# Reshaping a nanobody against arginine–tRNA ligase

The surface this nanobody covered, on an arginine–tRNA ligase from Bacteroidota (possibly a single domain), consisted of helices and an adjoining loop, with hydrophobic side chains among polar and charged ones. All structures here were modelled, so every binding effect is a prediction rather than a measurement.

Target sequence: MAAKEKSLIKLLYDYPTTVELAAQNLSPAMIANYVYDLAKEFNQFYQEITILKEEDSGKRTFRLALSEFTGNTIKSAMALLGIEVPERM

Starting nanobody: QVQLQESGGGLVQAGGSLRLSCTVSGRTSDIIAMGWFRQAAGKGREFVAAMFWDGGSTYHTDSVKGRFTISKDSAKNTMYLQMNSLKPEDTAVYYCAHIFFLDLGTGELIVDNWGQGTQVTVSS

Here is the predicted structure of the unmutated complex.
Amino acid sequence: MAAKEKSLIKLLYDYPTTVELAAQNLSPAMIANYVYDLAKEFNQFYQEITILKEEDSGKRTFRLALSEFTGNTIKSAMALLGIEVPERM
Amino acid sequence: QVQLQESGGGLVQAGGSLRLSCTVSGRTSDIIAMGWFRQAAGKGREFVAAMFWDGGSTYHTDSVKGRFTISKDSAKNTMYLQMNSLKPEDTAVYYCAHIFFLDLGTGELIVDNWGQGTQVTVSS
Repeated sequence: MAAKEKSLIKLLYDYPTTVELAAQNLSPAMIANYVYDLAKEFNQFYQEITILKEEDSGKRTFRLALSEFTGNTIKSAMALLGIEVPERM
Repeated sequence: QVQLQESGGGLVQAGGSLRLSCTVSGRTSDIIAMGWFRQAAGKGREFVAAMFWDGGSTYHTDSVKGRFTISKDSAKNTMYLQMNSLKPEDTAVYYCAHIFFLDLGTGELIVDNWGQGTQVTVSS
């Protein structure tokens, strides 16, 4: 598993704990900071691991699923901040 | 948290060109991706073009592909939309946007900040 895949998965794993801590501290800033970090980690993952150019169909499928899970996590976090999502290309 | 200011809109004849600018201020180290959207009178806002701020990958909607080019000047924290071969159907208010999440595989994106908009009017 590539280092950037591992880093992204770790951050995704931390989401429920981050939400719990933000609620305990009454701090929407913790959610906002998490969403920024997740989006930045995804950007690095996306540009270094060329999902759309991967020829191995198993790897491509996994990376697309990881991308979808990241998008869903960001949507969930943005909803907690009261921000409507998303736009489409 | 970034602030966005568009400029460069105006009236132009069909076949003409315009270059839009979007100056980004505030927490500019936080820029993930930037894009242009447009909204014609009585219609919803639609995607035009986007780019990752680091790495420079760009994406354009099919109706503008080959005519419009998104670019940036990182030293000035400014994004551009070069619009060539303009058509009356390009008439709209153009918005720059900070794109917090951009997924080319699913076609989804999330905007967390919009500019005020700049009017582009293309006469026949």

The binder's first two recognition loops, CDR1 and CDR2, initially met target Tyr36, Asn43 and Gln47, while CDR3 stretched across the helices to the target's loop. Numbering runs sequentially along each chain, not by an antibody scheme. Each step began from the best design so far and was compared with it.

## Step 1: Leucine in place of Phe100

Carrying leucine in place of Phe100 in CDR3, the binder was predicted to bind worse. The phenylalanine ring had rested against target Val35, Tyr36, Ala39 and Met78, a largely hydrophobic patch. The variant could not be placed reliably, leaving the cause uncertain, and the swap was dropped.

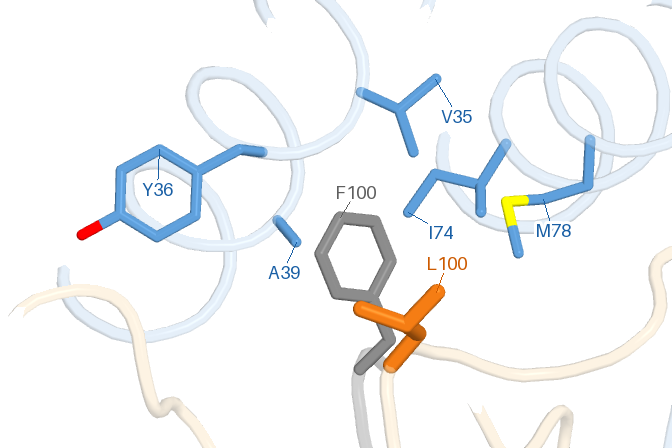
Leucine (orange) in place of Phe100 (gray), overlaid on the earlier pose, with target Val35, Tyr36 and Met78 (blue). These views use one predicted model apiece and draw its polar contacts as dashes; the text follows the consensus of the predictions, so the two can differ.

## Step 2: Swaps to Asn52, Arg100 and Pro110

The model suggested that asparagine in place of Phe52, arginine in place of Phe100 and proline in place of Ile110 left affinity lower. Binder Phe52 had lain against target Asn43 and Gln47. No dependable pose emerged, but losing that ring, bringing charge to a hydrophobic patch or constraining CDR3 could each have hurt. None was kept.

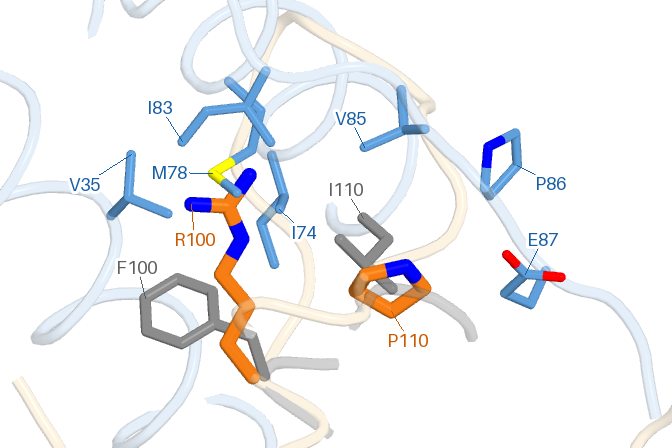
The Arg100 and Pro110 swaps, overlaid on the earlier pose, with target Val35, Ile74 and Met78.

## Step 3: Lysine in place of Leu109

There was reason to expect that lysine in place of Leu109 made binding stronger, and it was carried forward. This CDR3 leucine had touched target Glu87 and Met89, sharing a backbone hydrogen bond with Glu87. Lysine found no lasting partner. Elsewhere, binder Ile110 gained contact with target Lys75, while other contacts with target Met89 and Tyr46 disappeared. Lysine tolerates water better than leucine, but the contacts did not explain the gain.

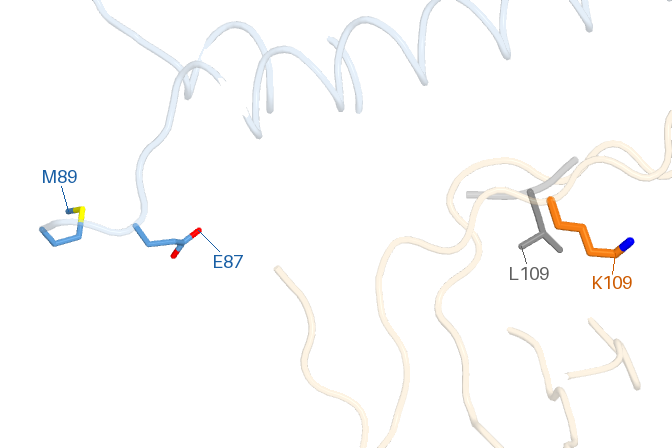
Lysine in place of Leu109, with target Glu87 and Met89.

## Step 4: Swaps to Trp59, Trp101 and Glu103

The predicted effect of tryptophan in place of both Tyr59 and Phe101, with glutamate in place of Asp103, was severely detrimental. Binder Phe101 had nestled among target Phe42, Thr70, Gly71 and Ile74, whereas the other two only grazed the surface. Tryptophan may have been too bulky at 101, though this discarded variant gave no trustworthy structure.

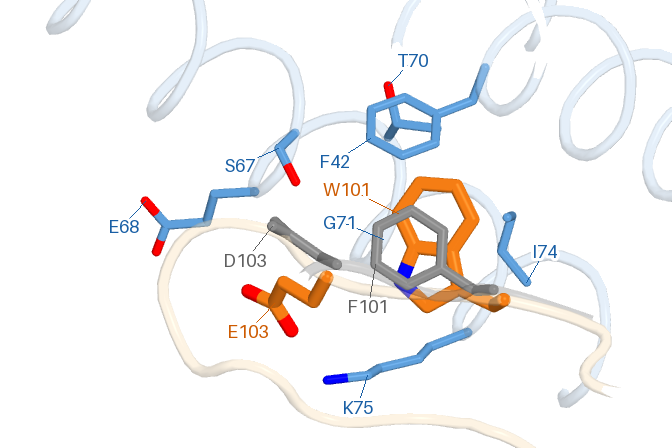
The Trp101 and Glu103 swaps, with target Phe42, Ser67, Gly71 and Ile74.

## Step 5: Swaps to Tyr55, Phe59 and Trp108

With tyrosine in place of Gly55, phenylalanine in place of Tyr59 and tryptophan in place of Glu108, the binder was expected to bind far worse. The two CDR2 positions had been peripheral, but Glu108 had formed a salt bridge with target Lys75. Losing that charge pair was a plausible cause, although the new contacts were uncertain. All three were dropped.

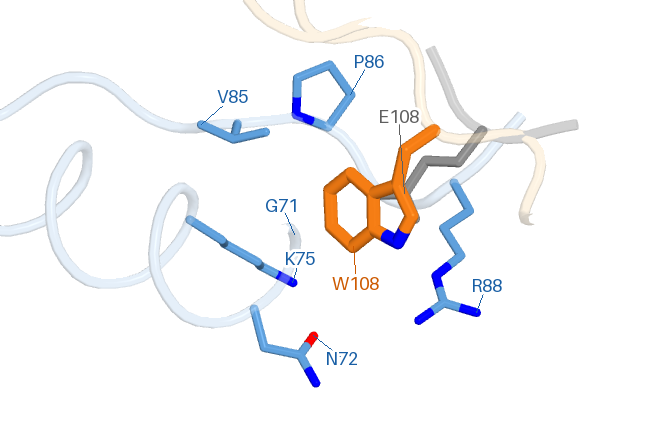
Tryptophan in place of Glu108, with target Lys75 and Arg88.

## Step 6: Swaps to Lys54, Tyr100 and Met102

Modelling suggested that lysine in place of Asp54, tyrosine in place of Phe100 and methionine in place of Leu102 lowered affinity. Binder Asp54 had made a backbone hydrogen bond with target Gln47, Phe100 had covered the hydrophobic patch, and Leu102 had made little contact. The variant lacked a credible pose and was set aside with no single swap to blame.

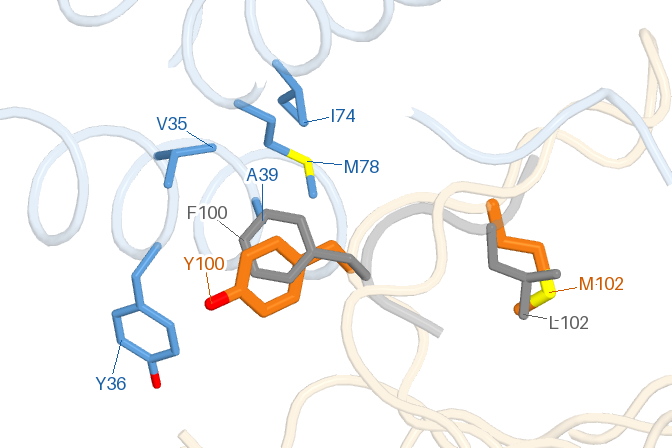
The Tyr100 and Met102 swaps, with target Val35, Tyr36 and Met78.

## Step 7: Leucine in place of Phe100

There were grounds to expect stronger binding with leucine in place of Phe100, and it was kept. Leucine retained target Tyr36, Ala39 and Met78 but gave up Val35 and Ile74, while binder Ile110 lost target Met78. These losses did not explain the improvement. The same swap had fared worse in step 1, before Lys109 arrived, so its value may have depended on the rest of CDR3.

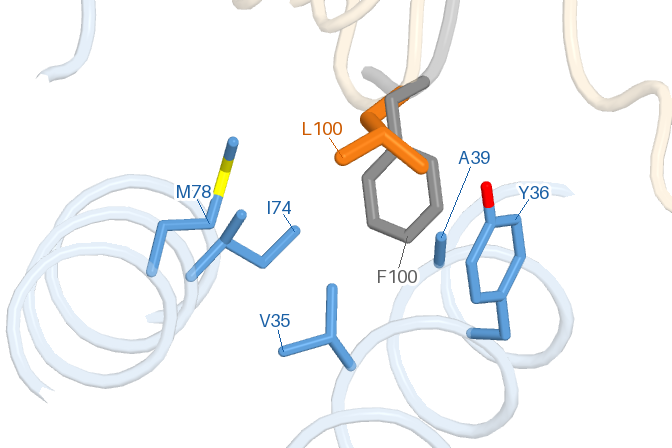
Leucine in place of Phe100, with target Tyr36, Ala39 and Met78.

## Step 8: Threonine in place of Leu100

The computed effect of threonine in place of Leu100 was strongly unfavorable, so leucine stayed. No reliable pose was found. Shorter and more polar, threonine was probably a poor substitute against target Tyr36, Ala39 and Met78, since burying a hydroxyl without a partner is costly.

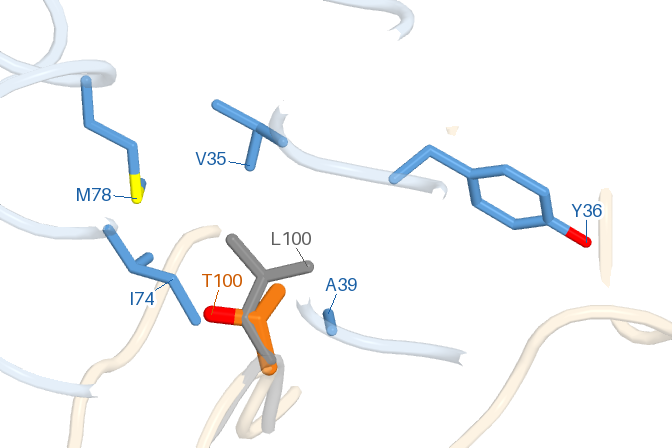
Threonine in place of Leu100, with target Tyr36, Ala39 and Met78.

## Step 9: Phenylalanine in place of Ile32

Carrying phenylalanine in place of Ile32 in CDR1, the binder was predicted to bind about as well. The ring kept isoleucine's contacts with target Ala39 and Lys40 and added Tyr36 and Asn43, while binder Ile110 traded target Val85 for Met78. Touching more residues brought no evident benefit, and isoleucine remained.

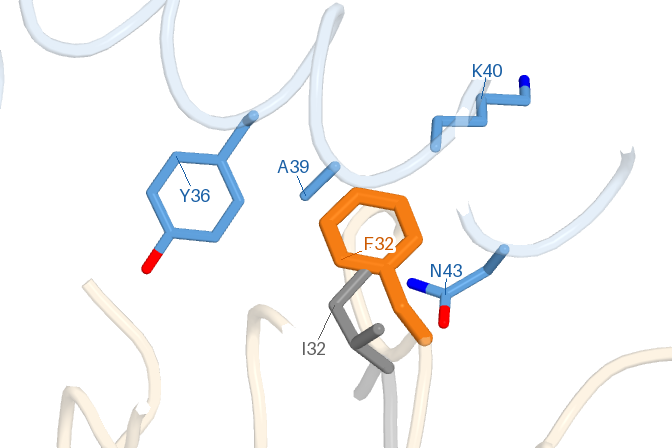
Phenylalanine in place of Ile32, with target Tyr36, Ala39, Lys40 and Asn43.

## Step 10: Tyrosine in place of Leu100

The model suggested that tyrosine in place of Leu100 left affinity lower. Tyrosine reached target Val35 as well as all of leucine's partners, so lost contact was not the explanation. Its rigid ring or hydroxyl may have suited the patch less well in this design. Leucine was retained.

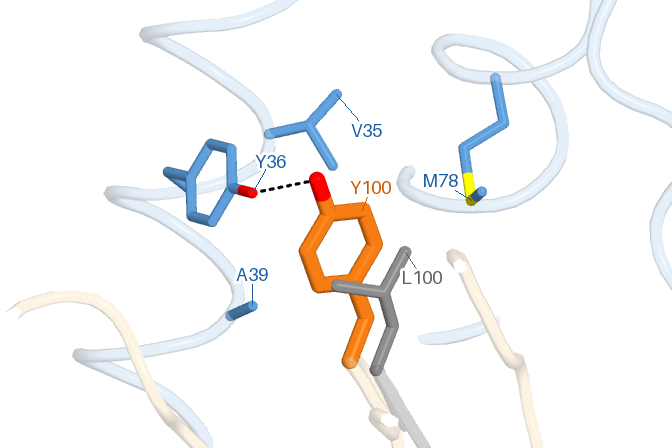
Tyrosine in place of Leu100, with target Val35, Tyr36, Ala39 and Met78.

## Step 11: Swaps to Val32, Leu101 and Gly103

Weaker binding was expected from valine in place of Ile32, leucine in place of Phe101 and glycine in place of Asp103. Leucine held target Phe42 but lost Thr70, Gly71 and Ile74. Valine exchanged target Lys40 for Asn43, glycine made no stable contact, and binder Ser29 gained a backbone hydrogen bond to target Lys40. Reduced packing at 101 was one possible cause, and the set was dropped.

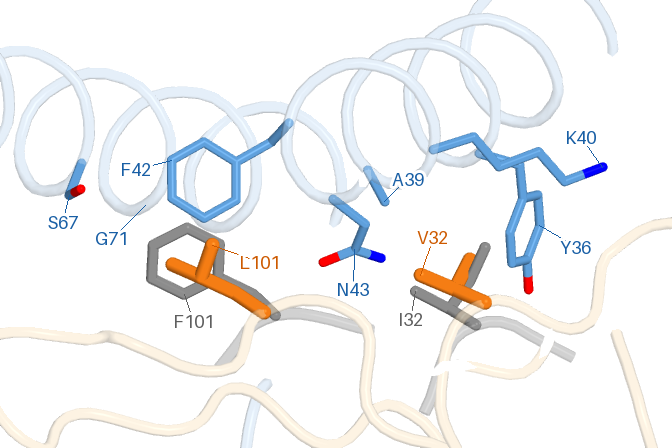
The Leu101 and Val32 swaps, with target Ala39, Phe42, Asn43 and Gly71.

## Step 12: Swaps to Val52, His54 and Tyr55

The modelled effect of valine in place of Phe52, histidine in place of Asp54 and tyrosine in place of Gly55 was roughly neutral. Position 52 lost target Asn43 and Tyr46, and position 54 its hydrogen bond to Gln47. Both Val52 and Tyr55 leaned on that glutamine instead, perhaps compensating. The best design so far was unchanged.

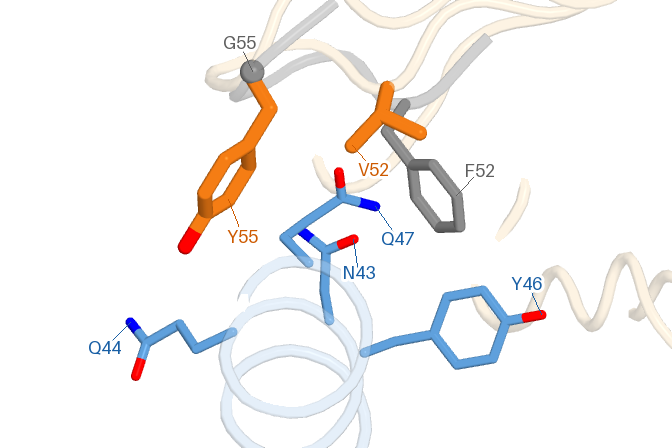
The Val52 and Tyr55 swaps, with target Asn43, Tyr46 and Gln47.

## Step 13: Swaps to Leu52, Leu54 and Met104

Carrying leucine in place of both Phe52 and Asp54, plus methionine in place of Leu104, the binder was predicted to bind far worse. The original residues had faced target Asn43, Tyr46 and Gln47. A hydrophobic replacement for aspartate may have suited this polar edge poorly, but the rejected variant could not be positioned with confidence.

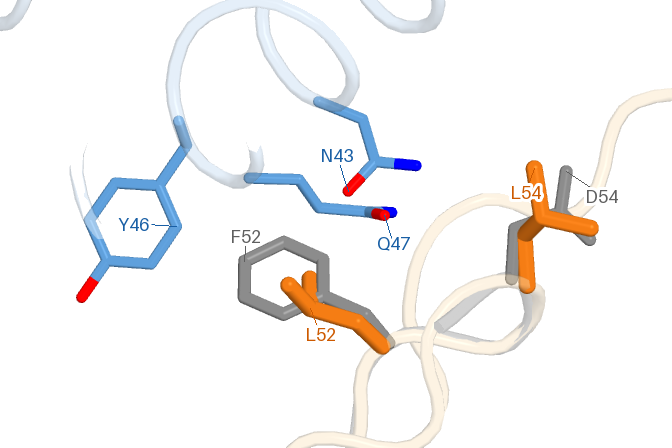
The Leu52 and Leu54 swaps, overlaid on the earlier pose, with target Asn43, Tyr46 and Gln47.

## Step 14: Swaps to Asn103, Asn105 and Leu110

The model indicated that asparagine in place of both Asp103 and Gly105, with leucine in place of Ile110, raised affinity. Asp103 had only brushed target Ser67, and Gly105 had lacked a steady partner. Both asparagines, whose amides can donate and accept hydrogen bonds, now bonded to target Tyr46, and Asn105 also touched target Leu64. Leu110 kept target Ile74, Lys75 and Val85 while exchanging Gly71 for Met78. All three were carried forward, their contributions unseparated.

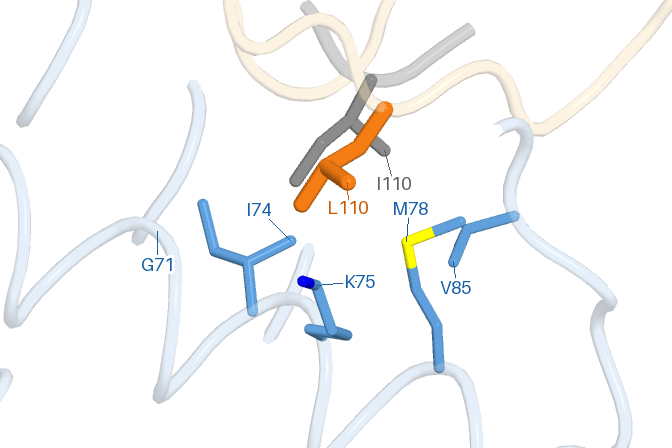
Leucine in place of Ile110, with target Ile74, Lys75, Met78 and Val85.

## Step 15: Phenylalanine in place of Leu100

There was reason to expect that phenylalanine in place of Leu100 made binding much weaker. Leucine had by now contacted target Val35, Tyr36, Ile74 and Met78; the ring kept only Val35 and Ile74. Despite new contacts elsewhere, binder Asp30 stopped packing against target Tyr36, and both new asparagines lost hydrogen bonds to target Tyr46. The larger residue may have shifted the loop, and leucine stayed.

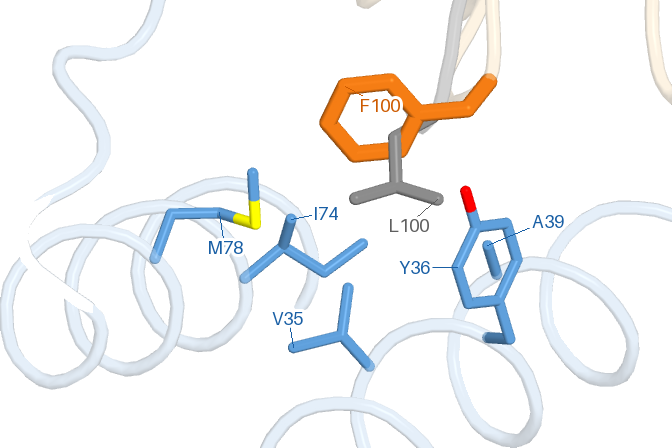
Phenylalanine in place of Leu100, with target Val35, Tyr36, Ile74 and Met78.

## Step 16: Swaps to Arg56, Arg102 and Lys110

The predicted effect of arginine in place of both Gly56 and Leu102, with lysine in place of Leu110, was highly detrimental. The first two positions had scarcely met the target. Lysine at 110 would have brought positive charge near target Lys75 and hydrophobic Ile74, Met78 and Val85, a possible mismatch that no reliable pose could confirm. None was kept.

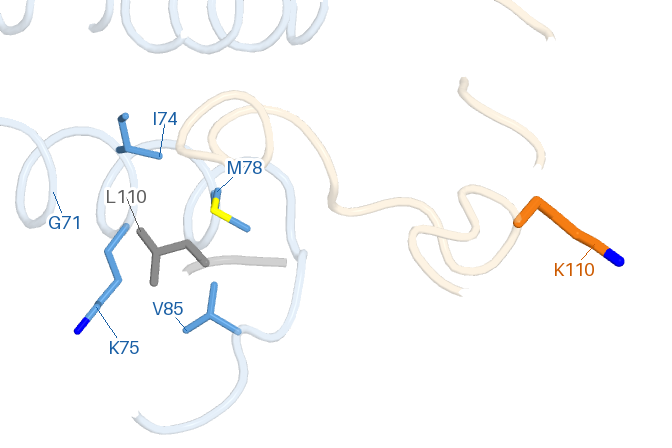
Lysine in place of Leu110, overlaid on the earlier pose, with target Ile74, Lys75 and Met78.

## The resulting design

The best design overall came from step 14 and carried Leu100, Asn103, Asn105, Lys109 and Leu110, all in CDR3. It was predicted to bind far better than the starting nanobody, with a confidently modelled interface.

Final sequence: QVQLQESGGGLVQAGGSLRLSCTVSGRTSDIIAMGWFRQAAGKGREFVAAMFWDGGSTYHTDSVKGRFTISKDSAKNTMYLQMNSLKPEDTAVYYCAHILFLNLNTGEKLVDNWGQGTQVTVSS

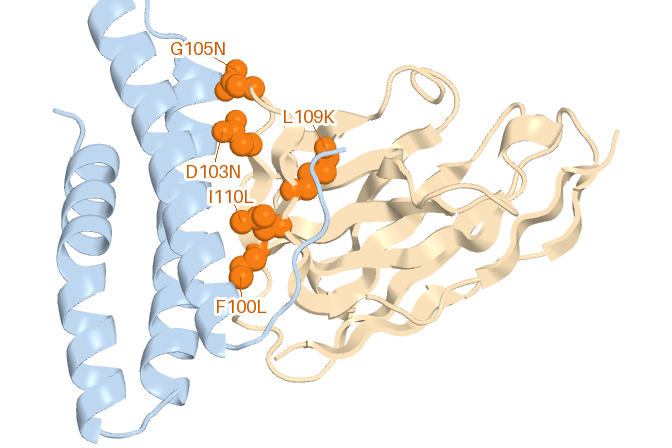
The final complex, with the target pale blue, the binder pale orange and side chains differing from the start as orange spheres.

## What this target wants from a binder

The predictions favored a hydrophobic center in CDR3: Leu100 against target Val35, Tyr36, Ile74 and Met78; Phe101 against target Phe42, Thr70, Gly71 and Ile74; and Leu110 beside target Met78 and Val85. Around it they favored polar partners, with Asn103 and Asn105 bonding to target Tyr46, acidic Glu108 pairing with target Lys75, and Asp54 and Ser57 bonding to target Gln47. Several of these preferences rested only on grouped swaps or modelled contacts. Lysine was preferred to leucine at binder position 109, while position 32 accepted isoleucine or phenylalanine.

The predictions argued against threonine at 100 and, once Lys109 was present, against phenylalanine or tyrosine there. They also disfavored combinations that resized Phe101, removed the charge of Glu108 or put positive charge against the target's hydrophobic patch.